The target was a peptidase family U32 C-terminal domain-containing protein.

Target sequence: MSGNRIGKVTHYFDRISVAVLELTDKIRVGDTLHFLGHATDFKQEVKSLQIEHQNVDEARPGQDVALKVAQKVHPNDAVFKITGEEL

Starting nanobody, numbered sequentially along the chain: QVQLVESGGGLVQAGGSLRLACIASGRTDDVGFLAWFRQAPGKEREFVAAIDTIRGKTYYGESVKGRFTISRDNAKNTVYLQMNRLKPEDTAVYFCAAKIDYLTLSFAPSAFDFWGQGTQVTVSS

Co-folded model of the target and the binder:
Amino acid sequence: MSGNRIGKVTHYFDRISVAVLELTDKIRVGDTLHFLGHATDFKQEVKSLQIEHQNVDEARPGQDVALKVAQKVHPNDAVFKITGEEL
Amino acid sequence: QVQLVESGGGLVQAGGSLRLACIASGRTDDVGFLAWFRQAPGKEREFVAAIDTIRGKTYYGESVKGRFTISRDNAKNTVYLQMNRLKPEDTAVYFCAAKIDYLTLSFAPSAFDFWGQGTQVTVSS
């Protein structure tokens, strides 16, 4: 297990490298996320989050959040929040 | 690349209604916003309405708020502009436009990456 599952990718804007996530748990700027799917396996730190086109420090379940991603992701890729023990 | 084709323009009497359509094709998954602009003779292109392709939230220019409605079909390849209570000042060429950058909230014409050729709307008194 790669940490706590916090949601999934719902959309990827390829030209600007932006993922939209559907959340089942909260995330914050500074968290490390693990994106995992058939063709996706990487970790990255959250440097910014946007909800409704505004920068926020935290996103909660029920909010559609956008963030830049370092690698291509795909709809339905799982997203996990990783603790320091797993880094 | 995104291609946009408008239709539905025409001549209508003041107080009437028209519905414009814009069919989007190509790499439409990259489009963050779809919008309508208009340009009257001798005037700059004016923002009319926009829709967020992910959340469906709509935005309106002040001059059309309450009279015009932007919407999108279930297949997500056609965007509509319902124009009610039309006035002579609504006479313009109406353009469909696509904005790639989902992260910025700007509806200036310069923020839009792809444009249709436009459809004429003429409102007679």

All structures and binding changes described here were computed predictions, and none was measured.

The first variant combined D29S in CDR1 with K99R in CDR3. In the starting nanobody, Asp29 hydrogen-bonded through its backbone to target His11, while Lys99 had no stable contact with the target. The pair strengthened the predicted interaction, and the variant became the running best. Ser29 kept the backbone bond, and Arg99 found no lasting partner. Elsewhere, binder Tyr102 gained packing against target Ala66, and binder Lys57 lost its salt bridge to target Glu52. These contacts did not clearly explain the gain or show which substitution produced it.

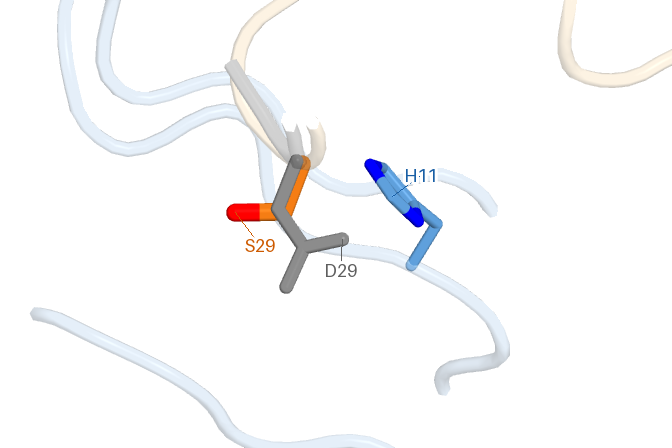
D29S beside target His11, with the old side chain in gray, the new one in orange and target residues in blue. The close-ups each come from a single predicted structure, whose polar contacts are dashed; the description keeps to bonds found in a majority of the models.

I100L and D101P changed neighboring CDR3 positions, where Ile100 rested against target Arg15 and Asp101 grazed target Ile16. Predicted affinity was far lower than for the running best, and the variant could not be placed reliably on the target. Proline restricts the backbone and leucine branches at a different carbon from isoleucine, so either could have disturbed the fit of the loop.

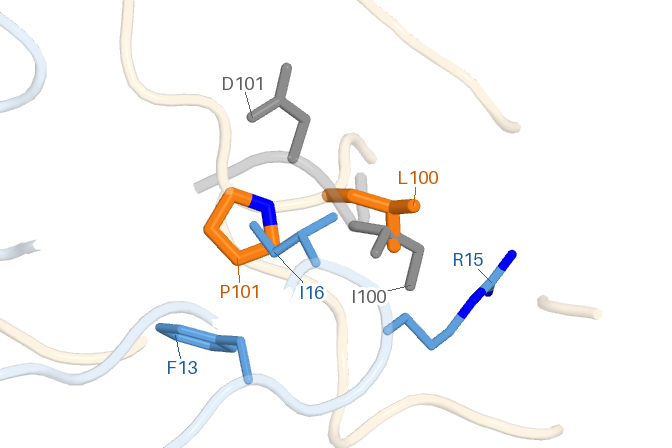
I100L and D101P with target Phe13, Arg15 and Ile16.

G32S in CDR1 was paired with L105F in CDR3. Gly32 lay at the edge of target Phe13, and Leu105 packed against target His53. This variant was expected to bind far worse, and its position on the target was uncertain. Both substitutions added bulk, which suggested crowding at one site or both.

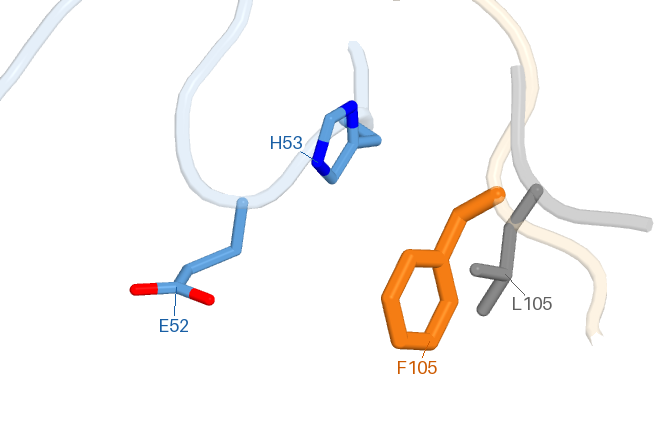
L105F with target Glu52 and His53.

F114L replaced an aromatic residue at the end of CDR3 that made only glancing contact with target Arg15. Modelled binding worsened sharply, leaving no dependable binding geometry. So slight a contact hardly accounted for the loss. The ring of Phe114 may instead have supported the shape of CDR3 in a way that the smaller leucine could not.

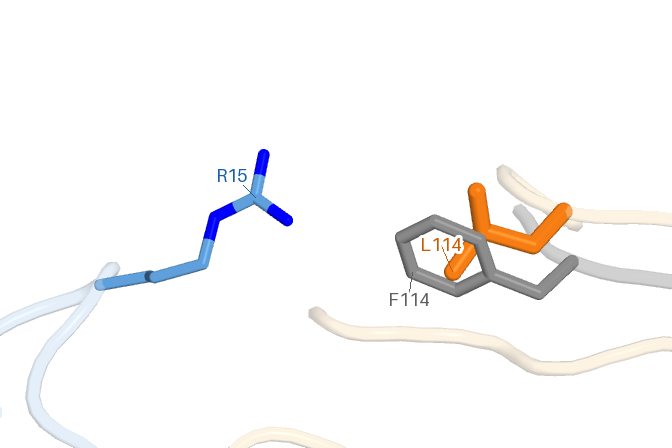
F114L beside target Arg15.

D101S and L105S put serine at two CDR3 positions, where Asp101 brushed target Ile16 and Leu105 lay against target His53. Together they greatly weakened the predicted interaction, and no new contacts could be assigned. Serine was probably too short and polar to cover the histidine ring as leucine had, although the loss of Asp101 might also have unsettled the loop.

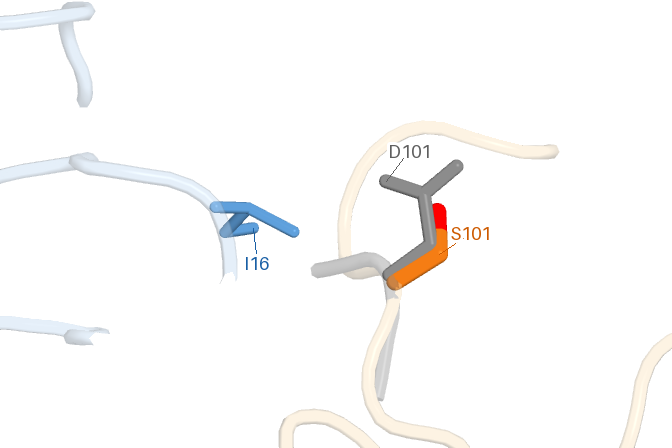
D101S near target Ile16, with the variant laid onto the earlier design's pose.

Y102R changed a CDR3 tyrosine that packed against target Phe13, His53 and Ala66 and made a backbone hydrogen bond to that histidine. Computed affinity fell far below that of the running best, with no well-defined complex. A flat aromatic ring suits a surface of rings and methyl groups, and the flexible, charged arginine was likely a poor replacement there.

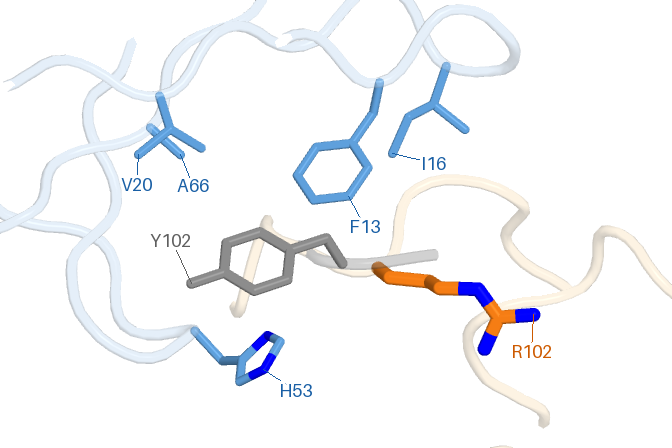
Y102R among target Phe13, Ile16, Val20, His53 and Ala66.

Y102T put a small, uncharged residue in place of the same tyrosine, against target Phe13, His53 and Ala66. The variant was predicted to bind far worse and had no reliable placement. Threonine retained a hydroxyl group but had none of the ring's reach. Taken with the arginine result, this suggested that the missing aromatic surface mattered, whatever the charge of its replacement.

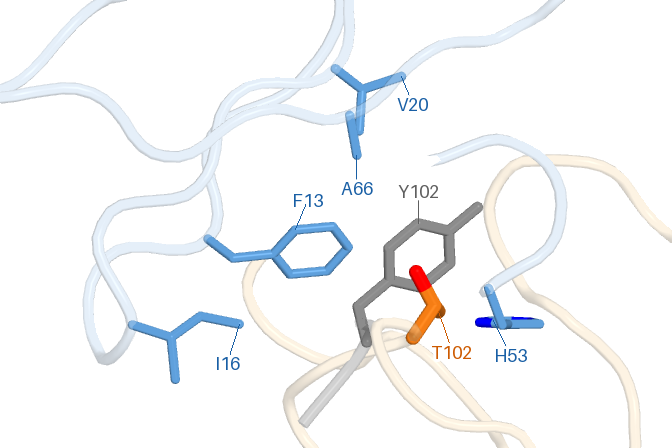
Y102T among target Phe13, Ile16, Val20, His53 and Ala66.

V31P in CDR1 came with I54L in CDR2. Val31 touched target Phe13 lightly, whereas Ile54 sat against target His11, Phe13 and Val20. Predicted binding deteriorated greatly, and the interface could no longer be modelled with confidence. Leucine is about as hydrophobic as isoleucine, so any harm at position 54 probably came from shape. Proline could equally have distorted CDR1.

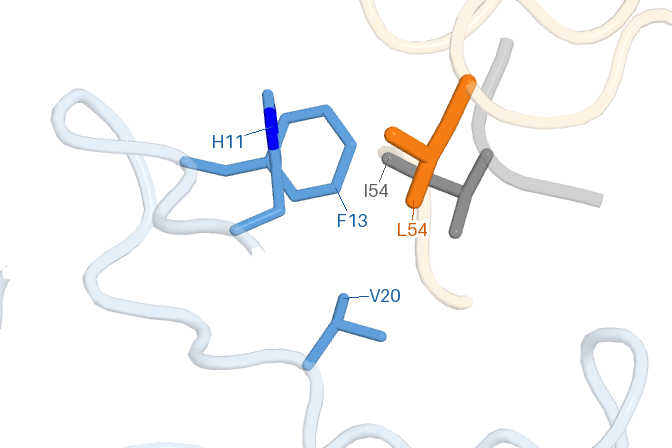
I54L with target His11, Phe13 and Val20.

L103M altered the CDR3 leucine that packed against target Val18 and Gln50. The substitution strengthened the predicted interaction and joined D29S and K99R in the running best. Met103 kept those partners, reached target Ala66 as well and made a backbone hydrogen bond to target Gln50. The salt bridge between binder Lys57 and target Glu52 also returned. Methionine is longer than leucine and unbranched, which probably let it follow this largely nonpolar surface more closely and helped the backbone settle.

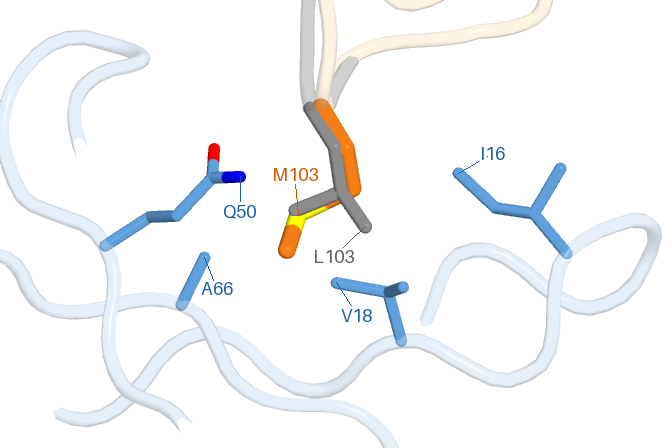
L103M with target Ile16, Val18, Gln50 and Ala66.

G32R and I54V enlarged the glycine bordering target Phe13 and shortened the isoleucine covering target His11, Phe13 and Val20. Against the new running best, predicted affinity was far lower, and no trustworthy arrangement of the two chains emerged. Arginine may have had no room at position 32, and valine may have left the hydrophobic patch underfilled. The pair could not separate these effects.

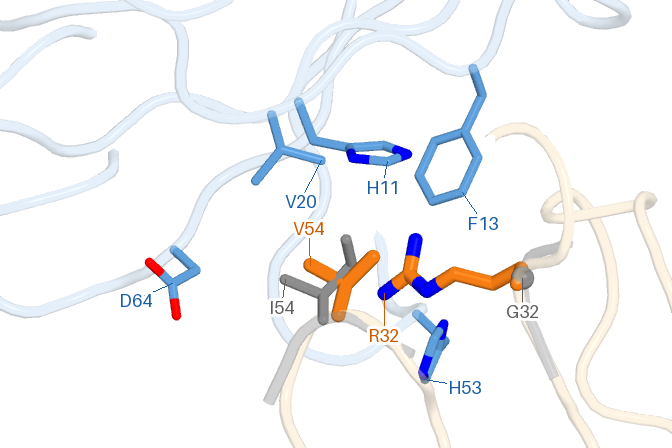
I54V and G32R with target His11, Phe13, Val20, His53 and Asp64, with the variant laid onto the earlier design's pose.

S29D restored the original CDR1 aspartate, alongside S106N in CDR3. Ser29 made a backbone hydrogen bond to target His11, and Ser106 had no consistent target partner. The variant was expected to bind about equally well, and neither substitution was kept. Asp29 made the same backbone bond, while Asn106 formed no stable contact. A bond made by the main chain could plausibly accommodate either serine or aspartate.

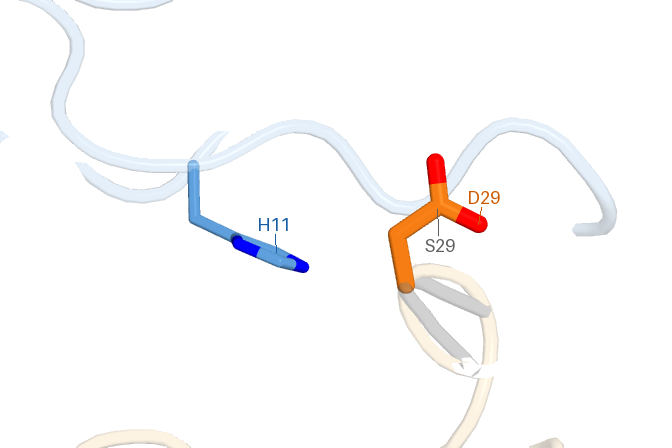
S29D beside target His11.

G32Y changed only the CDR1 glycine that skimmed target Phe13. Computed binding worsened greatly, and the nanobody had no clear position on the target. With no accompanying substitution, the loss could be assigned to position 32. As serine and arginine had also appeared there in much poorer variants, the site probably either lacked space for a side chain or needed glycine's backbone freedom.

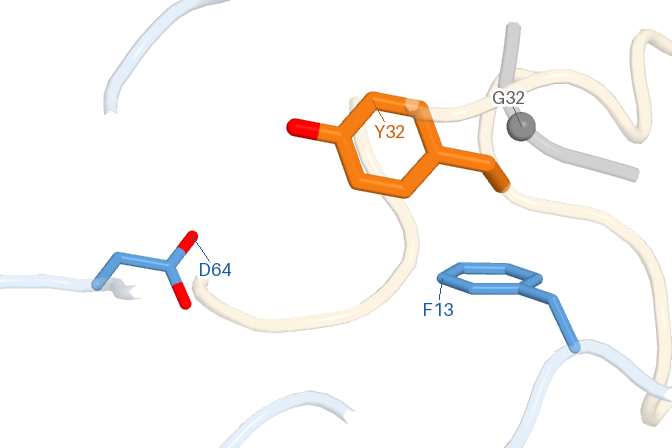
G32Y with target Phe13 and Asp64.

S29V was combined with M103F. Ser29 bonded through its backbone to target His11, while Met103 lay across target Val18, Gln50 and Ala66 and made a backbone hydrogen bond to the glutamine. The pair severely weakened the modelled interaction, leaving the new contacts uncertain. A rigid phenyl ring may not have fitted where methionine could bend, though the beta-branched valine might also have shifted CDR1.

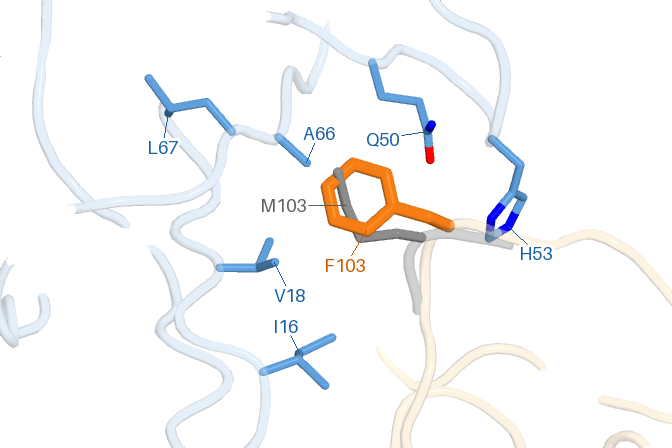
M103F with target Ile16, Val18, Gln50, His53, Ala66 and Leu67.

D30Y and M103Q were tried together. Asp30 in CDR1 hydrogen-bonded to the backbone of target Asp14 and packed against target Arg15, and Met103 covered target Val18, Gln50 and Ala66. Predicted affinity was far below that of the running best, with no convincing complex. Tyrosine removed a compact, negatively charged hydrogen-bond acceptor beside the arginine, while glutamine brought a polar amide to a mostly nonpolar site. Either could have accounted for the drop.

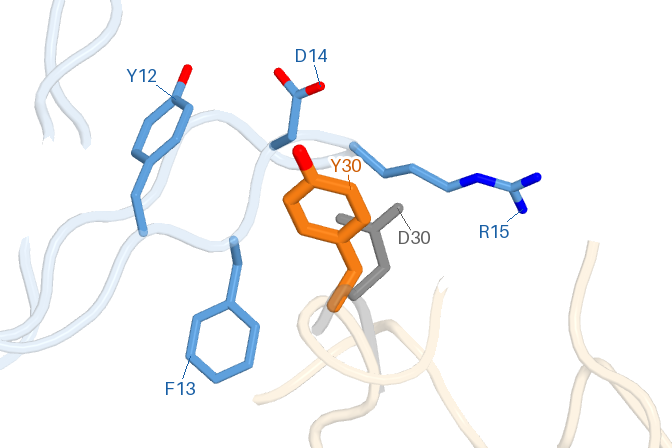
D30Y with target Tyr12, Phe13, Asp14 and Arg15, with the variant laid onto the earlier design's pose.

R27G in CDR1 and R55A in CDR2 replaced two arginines with small residues. In the running best, Arg27 formed a salt bridge with target Asp14, and Arg55 both packed against target Asp64 and paired with its charge. The variant was predicted to bind better, and both substitutions were carried forward. Gly27 had no lasting target contact, and Ala55 only grazed target Asp64, so the contacts did not explain the gain. Exposed salt bridges often return little for the cost of ordering and desolvating long side chains, which may have applied to one or both arginines.

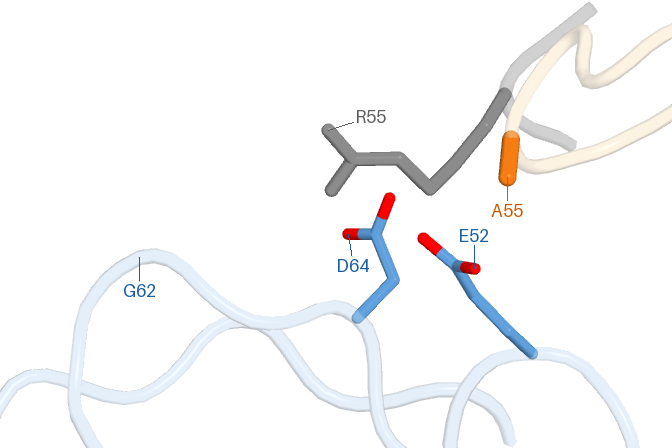
R55A with target Glu52, Gly62 and Asp64.

L105Y placed an aromatic side chain where the CDR3 leucine rested on target His53. Predicted binding became much worse, and no bound orientation could be trusted. Tyrosine can stack with histidine, but here it was probably too large or the wrong shape. The earlier phenylalanine and serine variants were consistent with a preference for a medium-sized aliphatic residue, although each had carried another substitution.

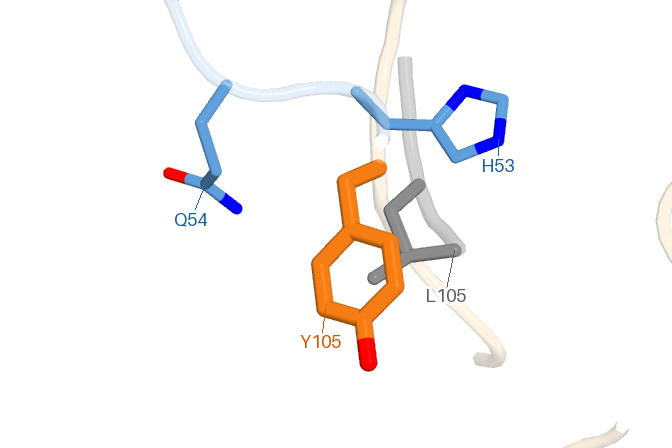
L105Y with target His53 and Gln54.

I100D and F114Y changed two CDR3 residues near target Arg15, which Ile100 packed against and Phe114 only brushed. Computed affinity was lower than for the running best, which stayed unchanged. Asp100 kept the packing and added a salt bridge to the arginine, while the Tyr114 contact remained marginal. Binder Asp52 and Lys57 gained packing against target His53 and Glu52, respectively. However, binder Asp30 lost its hydrogen bonds to the backbone of target Asp14 and Arg15, along with its close approach to the like charge of Asp14. The new carboxylate may have competed with Asp30 around the arginine, though an effect of Tyr114 could not be excluded.

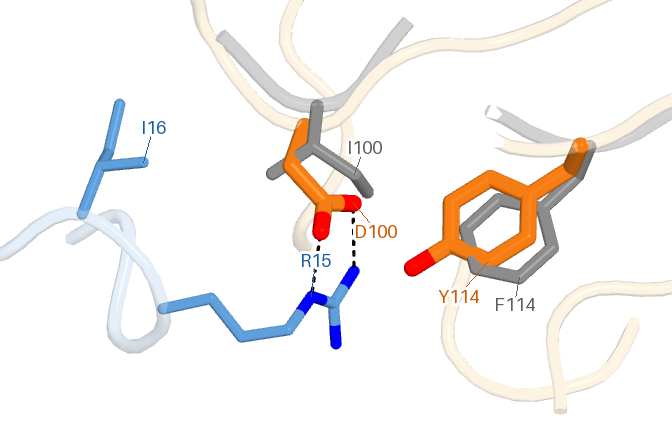
I100D and F114Y with target Arg15 and Ile16.

The best design overall carried R27G, D29S, R55A, K99R and L103M. It was predicted to bind far better than the starting nanobody, and its interface was modelled with moderate confidence.

Final sequence: QVQLVESGGGLVQAGGSLRLACIASGGTSDVGFLAWFRQAPGKEREFVAAIDTIAGKTYYGESVKGRFTISRDNAKNTVYLQMNRLKPEDTAVYFCAARIDYMTLSFAPSAFDFWGQGTQVTVSS

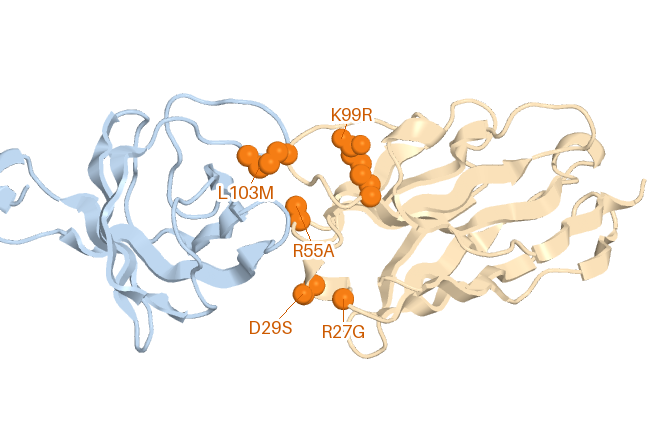
The final complex, with the target in pale blue, the binder in pale orange and side chains that differ from the start as orange spheres.

The predictions favored a binder that covered the target's exposed strand residues with closely fitting hydrophobic side chains. On the binder, this meant an aromatic Tyr102 against target Phe13, His53 and Ala66, a flexible Met103 across target Val18, Gln50 and Ala66, and probably Ile54 on target His11, Phe13 and Val20. Target His53 was further enclosed by binder Phe33 and the aliphatic Leu105, with a hydrogen bond from binder Asp52.

Around that core, the favored design kept binder Asp30 bonded to the backbone of target Asp14 and Arg15 and salt-bridged to the arginine, which also met binder Ile100 and framework Gln1. Binder Lys57 paired with target Glu52, and either serine or aspartate at binder position 29 supplied the backbone bond to target His11. Small residues at binder positions 27 and 55 were preferred, as a pair, to arginines.

The predictions argued against removing the ring at binder position 102, placing tyrosine at 32 or 105, or shrinking Phe114 to leucine. Less directly, they disfavored other side chains at 32, proline at 31 or 101, and a rigid or polar residue at 103. Overall, they appeared to reward close packing and preserved loop shape more than added salt bridges.